Nanobody design against a mimivirus 5-formyltetrahydrofolate cyclo-ligase

The starting design is a 120-residue nanobody (VHH), modelled with all three CDRs against the 5-formyltetrahydrofolate cyclo-ligase of Mimivirus LCMiAC02. Nothing here has been tested at the bench, so structures and effects on binding are all computed predictions.

Target sequence, possibly a single domain: MYKNNIRTYMLNKRYEYTSDNIQKKSLLIKKILFKNFDFNKINIIHTFLPILQKNEINTKIIISTILHNYKHCKILIPKINFKNKTLDHYYYKDDKHLLQNKYGIDEPYNCEKYKKKHNINIILVPLLAFDKNGHRVGYGGGYYDKFMIYYPKSIKIGLSLEEPIQIIDINNHDIKLNFCITPKNLYKFD

Starting nanobody: QVQLQESGGGLVQAGGSLRLSCAASGSDIEDLFMDWDRQAPGKQRELVATILIDGSTNYADSVKGRFTISRDNAKNTVYLQMNSLKPEDTAVYYCNAMDPFSGNKPVRYWGQGTQVTVSS

Numbering is sequential along each chain and follows no antibody scheme. In CDR1, F33 rests against target N36, F179, L186 and K188, and D35 forms a salt bridge with K188. In CDR2, I53 and D54 hydrogen-bond to target N36 on a helix, while L52 touches target L186 on a strand. CDR3 lays M98, P100, F101 and P106 over a largely hydrophobic surface that includes target F37, I42, I155 and F179. Each round makes substitutions in the template, the best design so far, and is compared with it.

Round 1. D35->E in CDR1 and N58->V in CDR2 give a far poorer predicted binder. The template's D35 pairs with target K188, and its N58 hydrogen-bonds to target N185. Glutamate keeps the charge but may overreach, and valine has no polar group to offer. The variant cannot be placed reliably on the target, and the starting design remains the template.

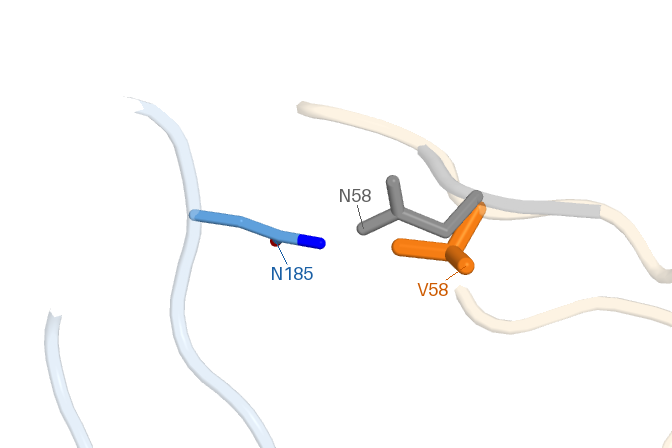
N58->V is overlaid on the template's pose near target N185, with the old side chain gray, the new one orange and the target blue. Throughout, dashed lines are the polar contacts of just the one model drawn; a bond that most other predictions lack is treated as absent in the text.

Round 2. With L32->Y in CDR1 and L52->M in CDR2, predicted affinity is higher. Position 32 makes no lasting contact as either residue. L52 touches only target L186, whereas the longer, flexible methionine also reaches Y187 and K188, a plausible source of the gain. Nearby, binder N58 now bonds to the backbone of target L186 and framework L47 meets target D190, although binder T50 loses its hydrogen bond to K188. Both substitutions enter the template.

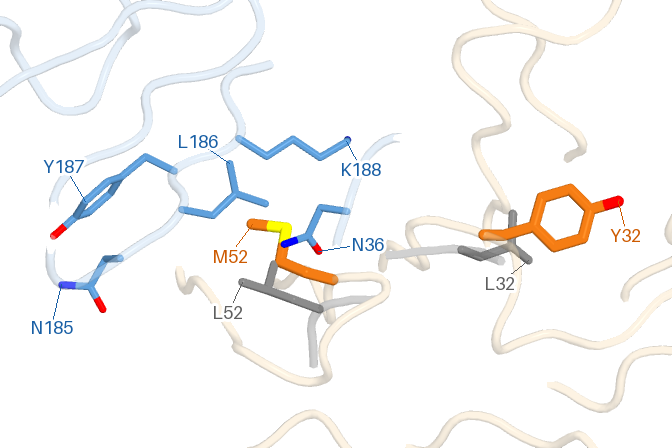
L52->M and L32->Y are shown with target N36, N185, L186, Y187 and K188.

Round 3. M52->T in CDR2 together with P106->Q in CDR3 is predicted to impair binding severely. Threonine is probably too short to follow methionine along target L186 to K188, and glutamine replaces a rigid ring lying against target I155 with a flexible polar chain. No dependable pose emerges, and both are dropped.

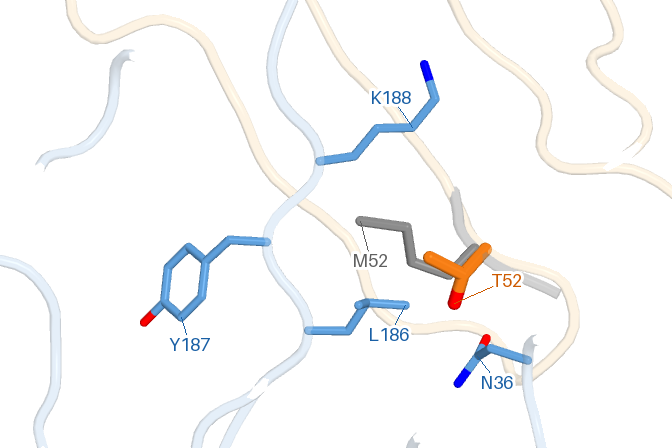
M52->T is superimposed on the template's pose beside target N36, L186, Y187 and K188.

Round 4. The CDR3 pair D99->E and N104->D is superior by the score. Position 99 only grazes target K41, before and after. D104 keeps the asparagine's backbone hydrogen bond to target N119 and adds a salt bridge with target K153. Gaining a complementary charge with little change in shape is the likeliest explanation, even though binder P100 eases away from target I155. Both are carried forward.

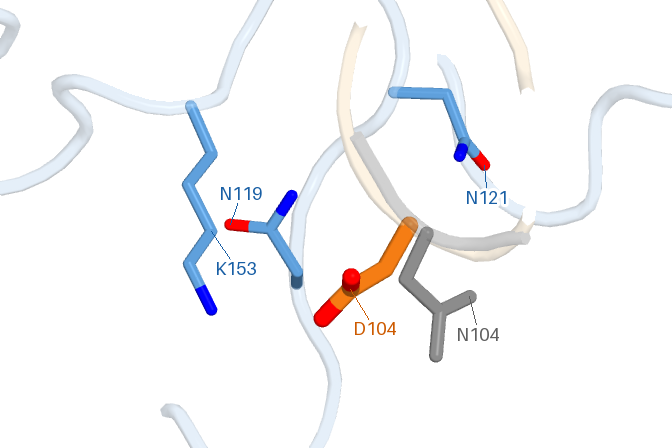
N104->D appears with target N119, N121 and K153.

Round 5. Predicted affinity is much lower with D54->W in CDR2 and R108->G in CDR3. D54 sits against target K35 and N36 and hydrogen-bonds to the latter, an arrangement a bulky indole is unlikely to reproduce. R108 by now lies near the like-charged target K188, so removing it might bring relief, but glycine may also loosen the loop. The model finds no convincing placement, and the template stands.

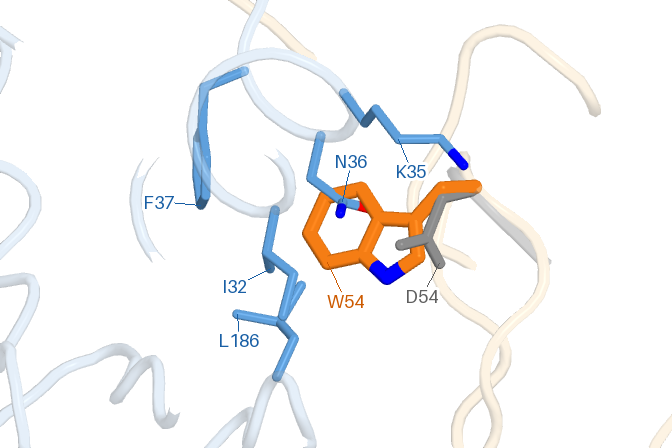
D54->W is laid over the template's pose, with target I32, K35, N36, F37 and L186.

Round 6. F33->Y in CDR1, T50->K in CDR2 and F101->L in CDR3 make a far poorer predicted binder. Tyrosine adds a hydroxyl where F33 fits among target N36, F37, F179 and K188. Lysine brings positive charge to a position touching K188, and leucine shrinks the ring that spans target F37, I42, I122 and I155. Any of these could explain why the pose becomes uncertain, and none is kept.

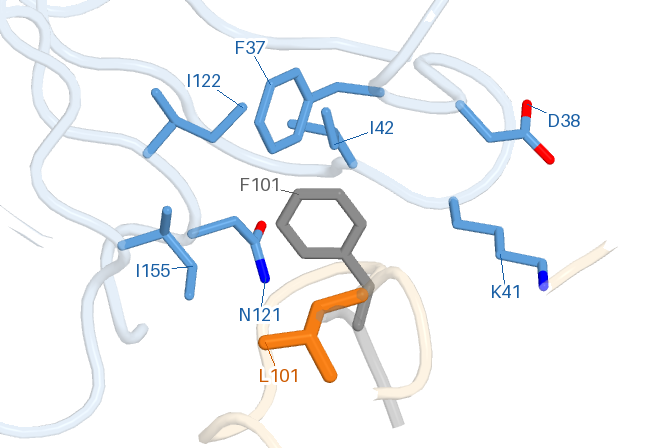
F101->L is placed on the template's pose among target F37, D38, K41, I42, N121, I122 and I155.

Round 7. Combining N58->M in CDR2 with D104->H in CDR3 is predicted to impair binding greatly. Methionine cannot replace the hydrogen bonding of N58 to the target backbone at L186 and K188, and histidine gives up the negative charge facing target K153. With no reliable pose, the two effects cannot be separated. The template is unchanged.

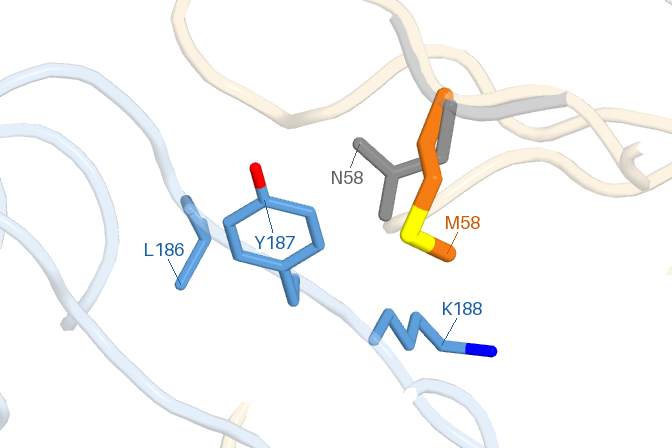
N58->M is overlaid on the template's pose along target L186, Y187 and K188.

Round 8. T50->L and D54->G in CDR2, with P100->L in CDR3, are far inferior by the score. Glycine removes the side chain that meets target K35 and N36. The leucines add bulk where T50 touches target K188 and P100 just brushes target I155, and losing proline may relax CDR3. The variant has no well-defined binding position and is discarded.

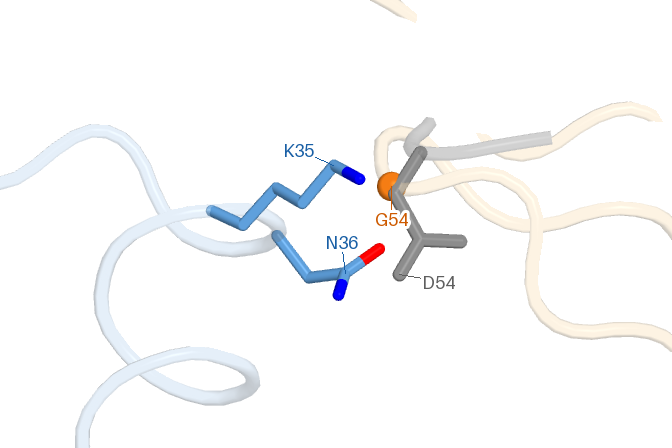
D54->G is seen next to target K35 and N36.

Round 9. E30->S in CDR1 and the CDR2 reversion M52->L leave predicted affinity much lower. The nanobody still docks, but leucine touches only target L186, giving up Y187 and K188, and binder L47 no longer rests against target D190. Position 30 has no consistent contact either way. This mirrors round 2 and supports methionine at 52, though an indirect effect of the serine cannot be excluded. The template keeps E30 and M52.

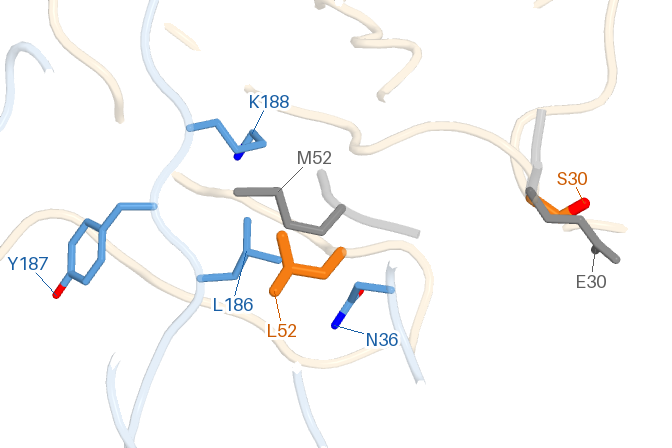
M52->L and E30->S are shown with target N36, L186, Y187 and K188.

Round 10. A far poorer predicted binder results from I53->Q in CDR2 and D104->Q in CDR3, and neither is retained. I53 lies against target N36 and bonds to it through the backbone, a fit that glutamine may disturb. Q104 is too neutral to form the salt bridge with target K153. That loss alone may not explain the absence of a trustworthy pose, since earlier designs dock with a neutral N104.

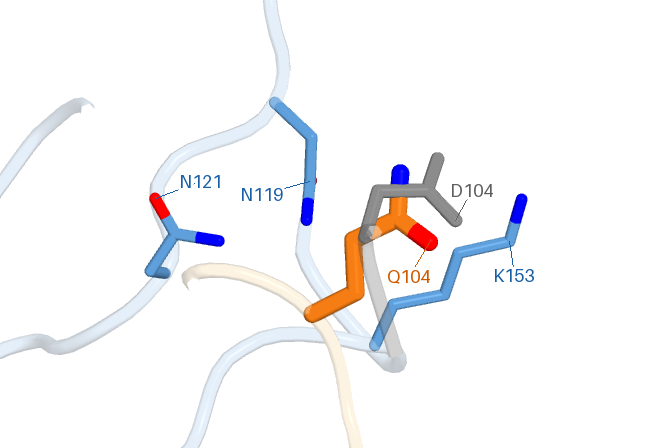
D104->Q is superimposed on the template's pose near target N119, N121 and K153.

Round 11. I53->L in CDR2, with M98->E and K105->S in CDR3, is predicted to impair binding heavily. Leucine changes the branching beside target N36, and serine shortens a side chain lying against target K153. Glutamate could in principle pair with target K188, but it also puts a charge against F179, where methionine offers a nonpolar surface. The model cannot settle on a pose, and the template stays.

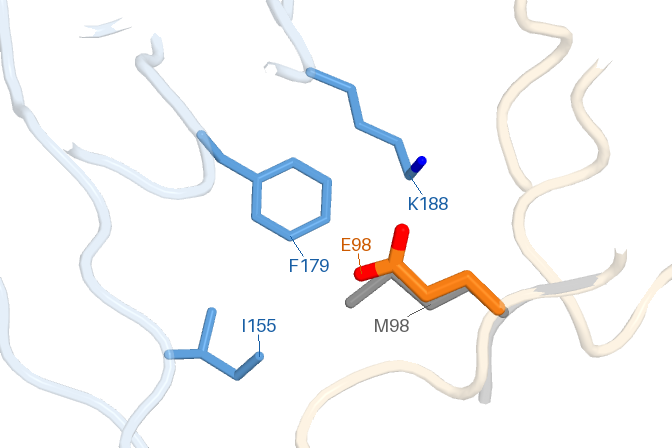
M98->E is laid over the template's pose beside target I155, F179 and K188.

Round 12. With D35->S in CDR1 and D104->G in CDR3, predicted affinity is far lower. Each removes a carboxylate paired with a target lysine, K188 and K153 respectively. Losing both salt bridges is a reasonable explanation for the lack of a credible pose, and both aspartates remain in the template.

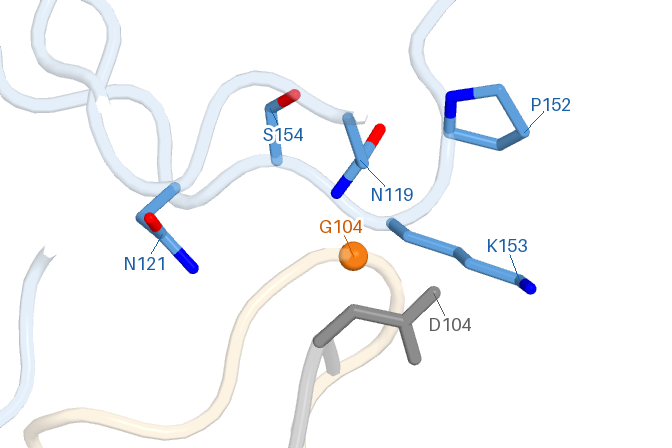
D104->G is placed on the template's pose with target N119, N121, P152, K153 and S154.

Round 13. D31->A in CDR1, with M98->F and S102->A in CDR3, yields a better predicted binder. Positions 31 and 102 make no persistent contact before or after. F98 keeps methionine's contacts with target F179 and K188 and extends to I155, suggesting that an aromatic ring fills this patch more fully. Binder E99 also gains a salt bridge with target K41, P100 returns to target I155, and P106 reaches target K153. The credit cannot be divided among the three, and all join the template.

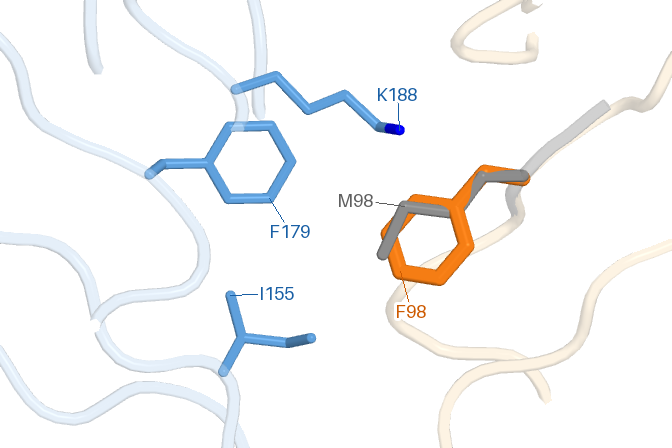
M98->F appears with target I155, F179 and K188.

Round 14. F33->I in CDR1, D54->H in CDR2 and F101->V in CDR3 are far inferior by the score. Smaller branched side chains probably leave gaps where the two rings cover target F37 and its hydrophobic neighbours, and histidine may not reproduce the bonding of D54 to target N36. The pose is unresolved, and all three are set aside.

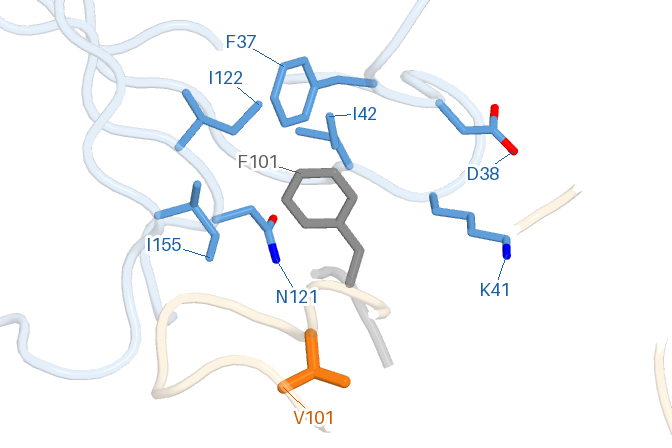
F101->V is overlaid on the template's pose among target F37, D38, K41, I42, N121, I122 and I155.

Round 15. D54->R in CDR2 and D104->E in CDR3 are predicted to impair binding greatly. R54 still touches target K35 and N36, but trades the hydrogen bonds to N36 for one to the K35 backbone, and binder F33 and I53 lose hold of N36 too. E104 retains the backbone bond to target N119 but misses K153, suggesting that length matters as well as charge. Neither is adopted.

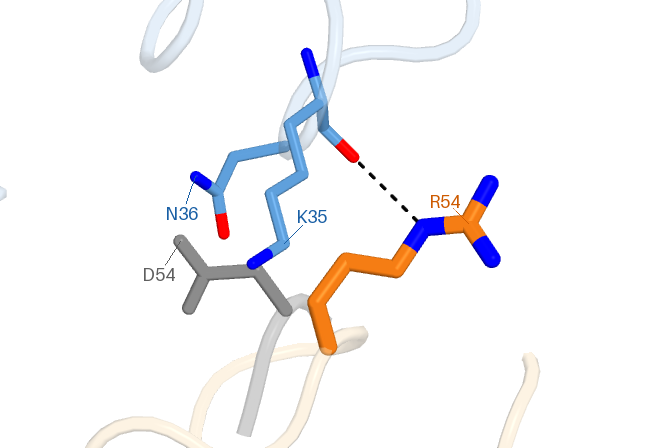
D54->R is shown against target K35 and N36.

The best design overall is that of round 13, carrying D31->A, L32->Y, L52->M, M98->F, D99->E, S102->A and N104->D. Its predicted affinity is far higher than that of the start, and its interface is modelled with confidence.

Final nanobody: QVQLQESGGGLVQAGGSLRLSCAASGSDIEAYFMDWDRQAPGKQRELVATIMIDGSTNYADSVKGRFTISRDNAKNTVYLQMNSLKPEDTAVYYCNAFEPFAGDKPVRYWGQGTQVTVSS

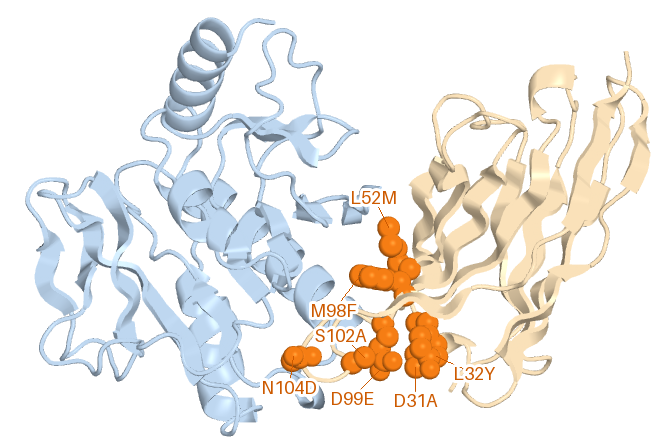
The whole final complex has the target in pale blue, the binder in pale orange and the side chains that differ from the start as orange spheres.

The predictions favor a binder that covers the target's hydrophobic surface at F37, I42, I122, I155 and F179 with phenylalanines at 33, 98 and 101, supported by prolines at 100 and 106. Along the target strand from L186 to K188, they favor a long, flexible methionine at 52 and a hydrogen-bonding asparagine at 58. Target N36 is best served by binder I53 and a compact, polar D54. The surrounding lysines call for acidic partners of suitable reach: binder D35 for target K188, D104 for K153, E99 for K41 and framework D61 for K132.

Because substitutions are always combined, these preferences are inferences. The changes to avoid, as modelled, are shrinking the aromatic rings, shortening position 52, adding charge at 98, replacing D54, and neutralizing or lengthening the aspartates at 35 and 104.